The target is a winged helix-turn-helix transcriptional regulator from Bacteroidota, possibly one domain of it: MAITYEKKLPTVLNNGLGKFFEVISGKWKAFLLFHIHTGVKRPGQLQRIIPEADRRVLDQQLNELLIHGLLHKKIVEQKPLHVEYELTTIGESILPVLCKMNDWGDFYKEENERRSHNEK

The starting binder is a nanobody, numbered sequentially along its chain: QVQLVESGGGLVQPGGSLRLSCVASGFTSISISGNWFRQAPGKEREFVAGVILGDGYTYYADSVKGRFTVSRDDAKNTVYLQMNSLKPEDTGVYYCKRLDRETDEYLWGQGTQVTVSS

Structure prediction before any mutation:
């Protein structure tokens, strides 16, 4: 039996943005969703793509994505254990948002580089 | 029943072009994305290109950027892959992949062979 701890959102965050951040909060979650979508679907492969991440943290964030229904997990083989992740319909529905966030991030990077050159 | 059918493969010389089509039928609701994968003999399937069907955002594997373009025709429930400047390493069976939103199951087509050879 798992111990459950209900997390209640403050009233100001009981809205679409609050729910969104509840679901996607985590340094690696956006990267995990996109890379799984494009075929990097084994935990070991994901760790190699994000060597900066602690494996325990990646496993935690993958589990949170499972709990929120953005991923489902398939045991492909038991010996040796071979697990794969895939996006659900809900998981795929966030991809357009992630694409727009990436575009803004690229713009922000370019703007910072431009500002650094102007200052020196 | 839901079905994906690829077409447009063939034999082409290096530098040539091909246009692949993936027609989806039997869907009761529209997939969120349409994706192309390919498989060379003895290798695993690898991602090639994809498109978010609603807003048209496209994304590509590094090996095909600038040479391949993915597009769609929502009225025909079809996803296309335009392949230009083809190289021998592009040889393989090309598959389309879409998620059935009603069943939450991924579907693959049967594949279409692309061979790039002098």
């Amino acid at each position: 039996m798992a111990i459950t701890y209900e997390k209640k959102l403050p009233t100001v965050l009981n809205n679409g943005l609050g729910k969104f951040f509840e679901v996607i909060s985590g340094k690696w979650k956006a990267f995990l969703l996109f890379h799984i979508h494009t075929g990097v679907k084994r935990p070991g492969q994901l760790q190699r793509i994000i060597p900066e991440a602690d494996r325990r943290v990646l496993d935690q964030q993958l589990n949170e994505l499972l709990i929120h229904g953005l991923l489902h997990k398939k045991i492909v083989e038991q010996k040796p254990l071979h697990v794969e992740y895939e996006l659900t319909t809900i998981g795929e529905s966030i991809l357009p948002v992630l694409c727009k966030m990436n575009d803004w991030g690229d713009f922000y990077k370019e703007e910072n580089e431009r500002r650094s050159h102007n200052e020196k | 029943q839901v079905q994906l059918v690829e077409s447009g493969g063939g034999l082409v010389q290096p530098g040539g072009s091909l246009r692949l089509s993936c027609v989806a039928s039997g869907f009761t609701s529209i997939s969120i994305s349409g994706n192309w994968f390919r498989q060379a003999p003895g290798k695993e399937r690898e991602f090639v290109a994809g498109v978010i069907l609603g807003d048209g955002y496209t994304y590509y594997a590094d090996s095909v950027k600038g040479r391949f373009t993915v597009s769609r025709d929502d009225a025909k429930n079809t996803v296309y892959l335009q392949m230009n400047s083809l190289k021998p390493e592009d040889t393989g069976v090309y598959y389309c992949k879409r998620l059935d939103r009603e069943t939450d199951e991924y579907l693959w087509g049967q594949g279409t062979q692309v061979t790039v050879s002098s």

All structures and binding outcomes here are computational predictions, and none has been measured.

What happens with I52Y, in the binder's CDR2, where isoleucine rests against the target's helical residues L95 and P96? Predicted affinity is far lower than for the starting design. No reliable binding arrangement emerges, so the new contacts are unknown, but a long, flat tyrosine may be too bulky for a spot that suits isoleucine.

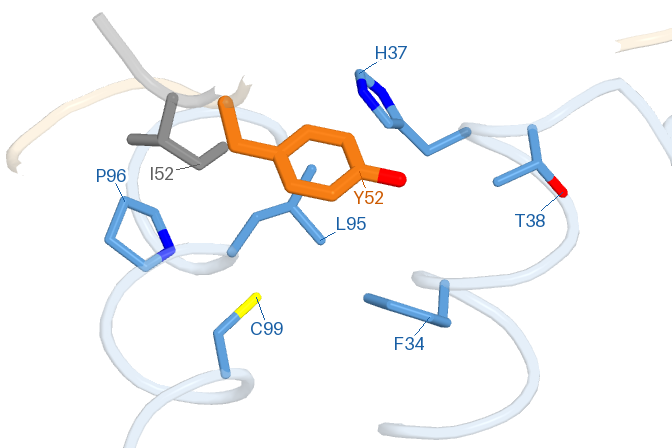
I52Y is shown near target L95, P96 and C99, with the old side chain gray, the new one orange and the target's residues blue. Dashes in these pictures mark polar contacts in a single prediction; the text counts only contacts that most of the models share.

How does L99N fare in CDR3, where leucine lies against the target's T89 and E92? The mutation is predicted to be deleterious, and the model cannot settle on a placement for the binder. Threonine and glutamate are polar, but both have carbon atoms to pack against, and leucine probably covers these better than a small amide can.

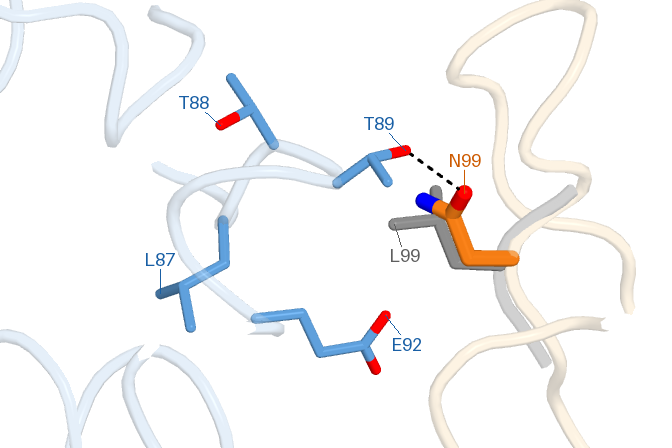
L99N is shown with target L87, T88, T89 and E92.

What does I32G do in CDR1, removing a side chain that contacts the target's E92 and S93? It is predicted to improve binding, and this design becomes the running best. Glycine only grazes E92, but the backbone of the binder's neighboring S33 gains a hydrogen bond to that glutamate. The extra flexibility may let the loop settle into this bond.

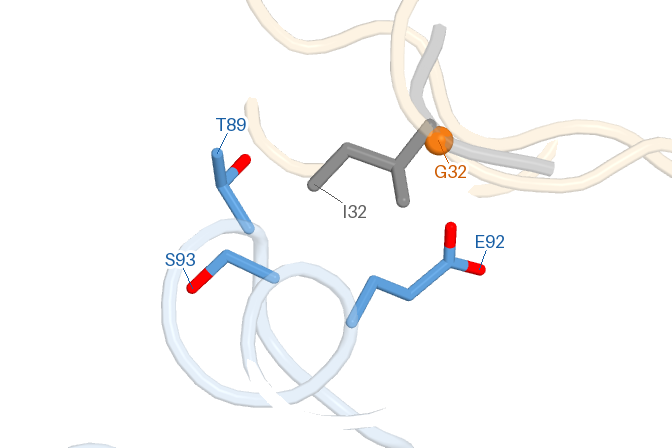
I32G is shown beside target T89, E92 and S93.

With G32 in place, what about Y59W in CDR2, where tyrosine leans on the target's H37 and hydrogen-bonds to it? Predicted affinity is lower. Tryptophan still touches H37 and reaches target C99, and the binder's D104 gains a backbone hydrogen bond to target H72, but position 59 no longer bonds to H37. The well-placed tyrosine hydroxyl seems to be worth more than a larger ring.

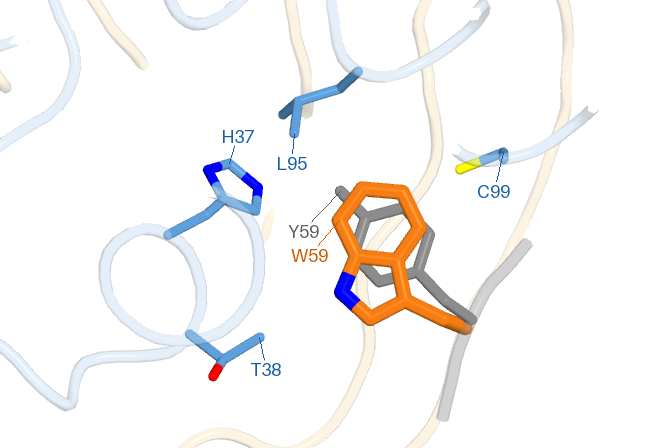
Y59W is shown among target H37, T38, L95 and C99.

What comes of S33T, where the CDR1 serine hydrogen-bonds to the target's H37 and E92, also engaging E92 through its backbone? The mutation is predicted to stabilize the complex and joins G32 in the running best. Threonine keeps those bonds and packs against both partners, while the binder's I52 now reaches target C99. The added methyl group probably fills space without sacrificing the hydroxyl.

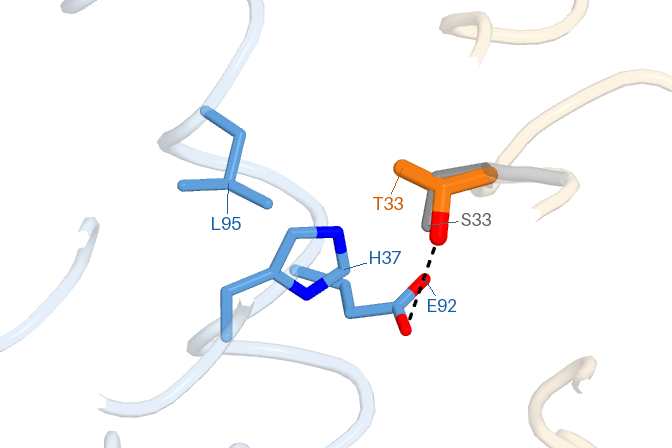
S33T is shown with target H37, E92 and L95.

How does the binder respond to T33R with D55Q, replacing that threonine at the target's H37 and E92 and a CDR2 aspartate that just brushes target P96 and K100? The pair is predicted to impair binding severely, and no dependable complex is modelled. Arginine could in principle pair with E92, but may be too long for this close-fitting site. Its effect cannot be separated from that of D55Q.

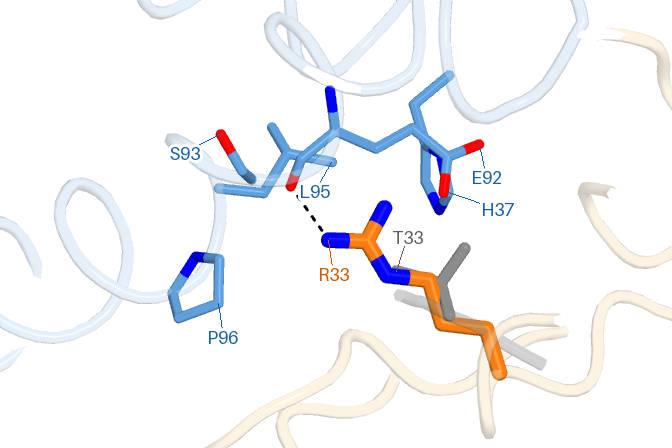
T33R is shown near target H37, E92, L95 and P96.

What is the effect of I52V, shortening the isoleucine that now spans the target's L95, P96 and C99? It is predicted to destabilize the complex. Valine keeps only P96, and the binder's D104 loses its hold on target H72. Since tyrosine also fares poorly here, this nonpolar patch appears to select for size and shape as well as hydrophobicity.

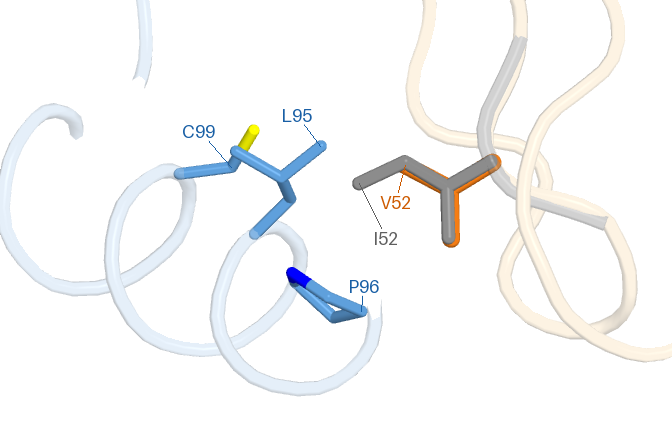
I52V is shown facing target L95, P96 and C99.

What follows from D55S with Y59N, changing the aspartate at the edge of the target's P96 and K100 and the tyrosine that bonds to target H37 and lies against H37 and T38? Predicted affinity falls steeply. S55 barely reaches P96, and N59 only skims T38. The binder's T33 also loses its bond to H37 and its backbone bond to E92, and its Y57 stops bonding to target D103. Asparagine is probably too short to stand in for tyrosine, although D55S may share the blame.

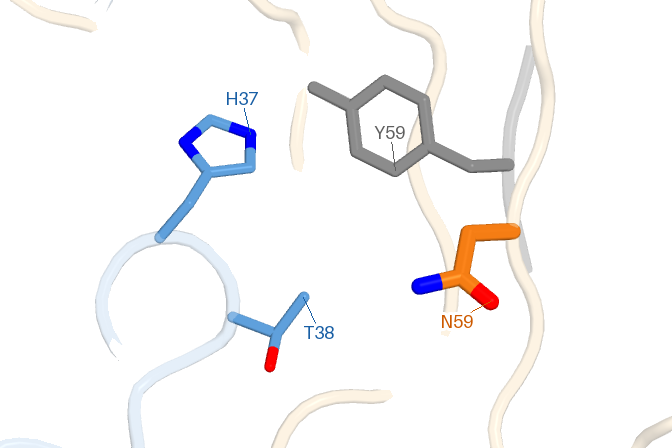
Y59N is shown beside target H37 and T38.

And D55R with Y57L, where the aspartate sits lightly by the target's P96 and K100, and the CDR2 tyrosine contacts target C99 and D103, hydrogen-bonding to the latter? Together they are predicted to be strongly deleterious, leaving the binder's position uncertain. Leucine has no hydroxyl to offer D103, and arginine brings positive charge near K100. Either change, or both, could be responsible.

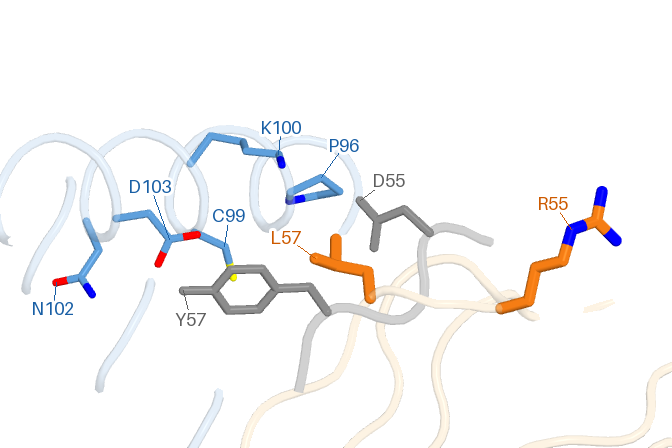
Y57L and D55R are shown with target P96, C99, K100 and D103.

What does the charge reversal D104K do in CDR3, where aspartate touches the target's H72 and T88 and hydrogen-bonds to H72 and to the side chain and backbone of T89? It is predicted to impair binding. Lysine retains only a faint contact with T89, and the binder's T33 loses its bond to target H37. A short carboxylate can accept hydrogen bonds from a backbone amide and a hydroxyl, a role that lysine's amine cannot fill.

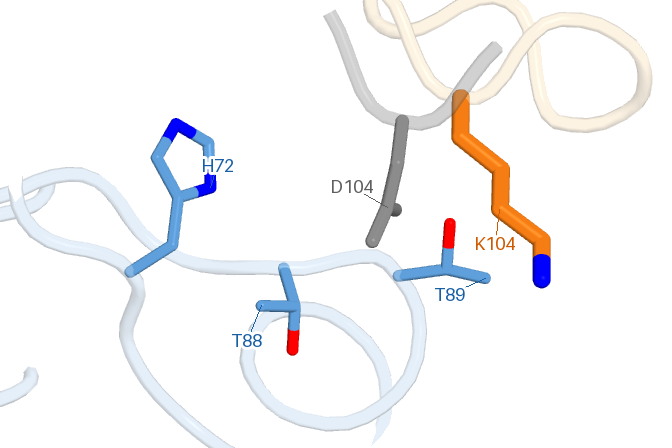
D104K is shown near target H72, T88 and T89.

How about I30S with R101L, changing a CDR1 residue with no steady target contact and a CDR3 arginine that rests on the target's T89? The combination is predicted to be neutral, so the running best stands. S30 remains out of contact, while L101 packs against T89 and adds a hydrogen bond to it from its backbone. Arginine's charge seems dispensable, though the effects of the mutations could offset each other.

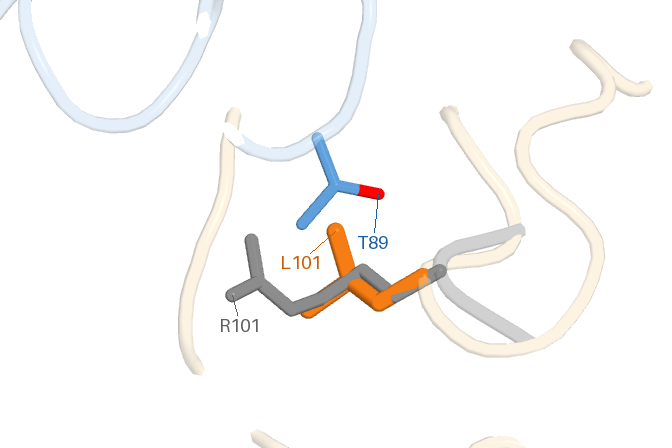
R101L is shown next to target T89.

What happens with E102D, at a CDR3 glutamate that makes no lasting contact with the target? Predicted affinity is essentially unchanged, and the mutation is not carried forward. Aspartate makes no lasting contact either. Keeping the charge while shortening a side chain outside the interface probably changes little that the target encounters.

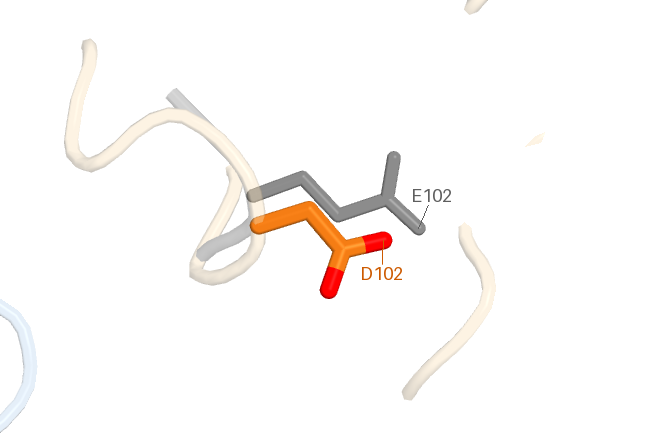
E102D is shown with no target residue close enough to be drawn.

What of I52T with L99W, altering the isoleucine on the target's L95, P96 and C99 and the leucine on its T89 and E92? The pair is predicted to destabilize the complex greatly, and no convincing binding geometry is found. Threonine is shorter and more polar than isoleucine, while tryptophan may crowd the space leucine occupies. Both explanations fit the earlier single mutations, but neither is isolated here.

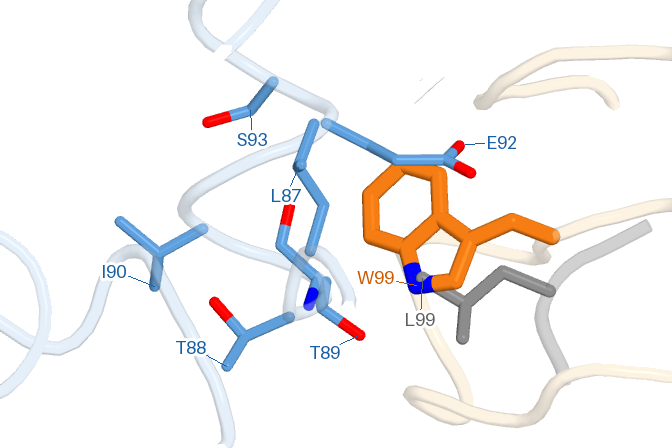
L99W is shown near target T88, T89 and E92, with the variant laid onto the earlier design's pose.

What results from I30P with G32I, changing a residue without steady target contact and restoring isoleucine where glycine grazes the target's E92? This design is predicted to be beneficial and becomes the running best, retaining T33. P30 stays off the target, while I32 packs against E92, S93 and now P96. The binder's T33 gives up its bond to target H37 and its backbone bond to E92.

Why should isoleucine return when removing it was favorable earlier? Its surroundings now include T33 and P30, and proline may shape the loop so that I32 fits better. Neither new mutation is tested alone in this setting, so the credit belongs to the pair.

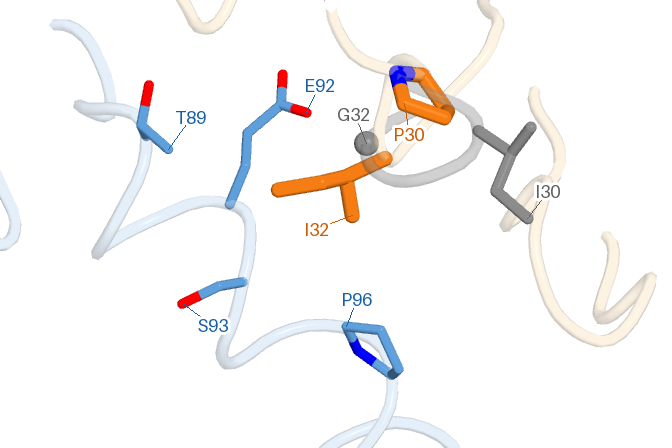
G32I and I30P are shown with target E92, S93 and P96.

How does I32L with R101W compare, where isoleucine covers the target's E92, S93 and P96 and arginine lies on its T89? Predicted affinity is much lower. L32 keeps E92 and S93 but misses P96, and W101 still contacts T89. Leucine's different branching or tryptophan's bulk may be at fault, but such a modest change in contacts does not explain so large a drop.

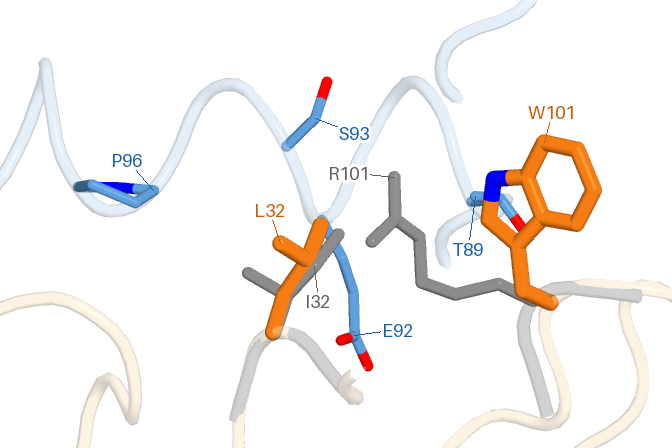
I32L and R101W are shown near target T89, E92, S93 and P96.

What does I32T do by itself at that same contact with the target's E92, S93 and P96? It is predicted to be neutral, and I32 stays. Threonine touches E92 and P96. Elsewhere, the binder's Y59 picks up target F34, while its T33 stops packing on E92 and its framework F37 leaves target T38. Threonine branches close to the backbone as isoleucine does, which may preserve enough of the fit.

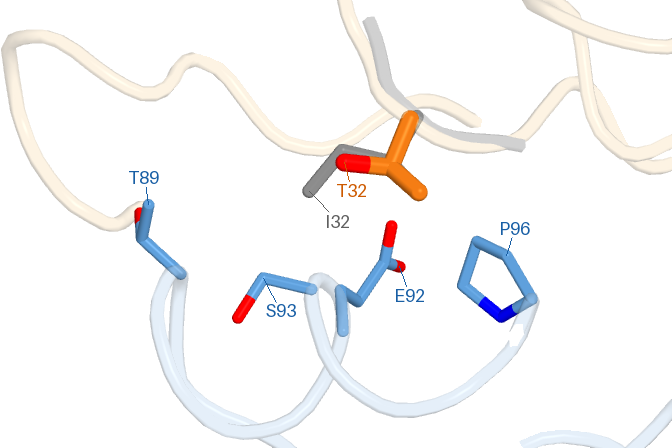
I32T is shown beside target E92, S93 and P96.

What happens when Y59H is combined with Y106F? The binder's Y59 bonds to the target's H37 and packs on H37 and T38, while Y106, in CDR3, contacts target E86 and E92 and hydrogen-bonds to E92 and the backbone of L87. The pair is predicted to impair binding sharply. H59 now rests on target F34, and F106 lies against E86 and L87, without the former hydrogen bonds. The binder's N35 loses its bond to H37 too, although its F37 gains contact with target G39 and its K97 forms a salt bridge with E86. The missing tyrosine hydroxyls are a likely cause, but their separate contributions are unknown.

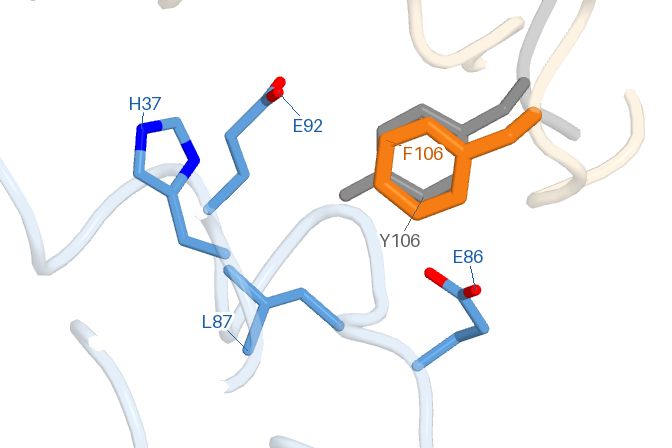
Y106F is shown with target H37, E86, L87 and E92.

The best design overall carries I30P and S33T, with position 32 back at its original isoleucine. Its predicted affinity is far higher than that of the starting design, and its modelled interface is moderately confident.

Its sequence is: QVQLVESGGGLVQPGGSLRLSCVASGFTSPSITGNWFRQAPGKEREFVAGVILGDGYTYYADSVKGRFTVSRDDAKNTVYLQMNSLKPEDTGVYYCKRLDRETDEYLWGQGTQVTVSS

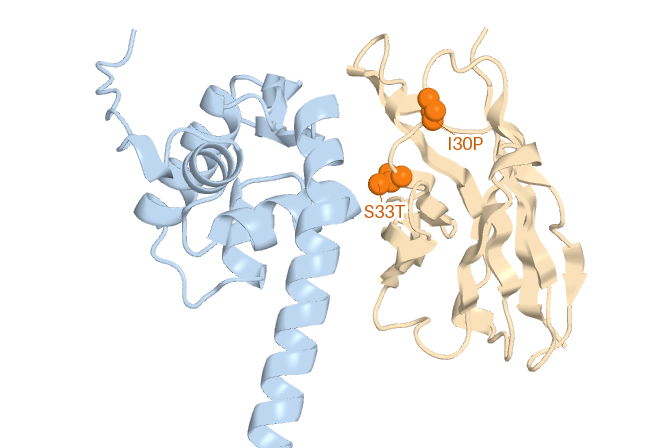
The whole final complex is shown with the target pale blue, the binder pale orange and the side chains that differ from the start as orange spheres.

So what does this target want from a binder? The predictions favor closely fitted aliphatic side chains on its helical surface: isoleucine at binder position 52 against target L95, P96 and C99, and leucine at 99 against T89 and E92. Around these, they favor precisely placed hydrogen bonds. The binder's T33 supplies a hydroxyl and a methyl beside target E92 and H37, Y59 reaches H37, and D104 engages H72 and T89. Binder Y57, bonded to target D103, and Y106, bonded to E92 and the L87 backbone, also look worth keeping, though they are changed only in pairs. The untested N35, F37 and F47 complete the binder's contact with target H37 and T38.

Binder position 32 depends on context, with isoleucine and threonine predicted to serve about equally alongside P30 and T33. Position 102 tolerates aspartate, and 101 appears to accept leucine. The predictions argue against enlarging or trimming I52, making L99 polar, exchanging Y59 for tryptophan or reversing the charge of D104. Less directly, they warn against arginine at 33, arginine at 55, where aspartate forms a salt bridge with target K100 in the final model, and tryptophan at 99 or 101.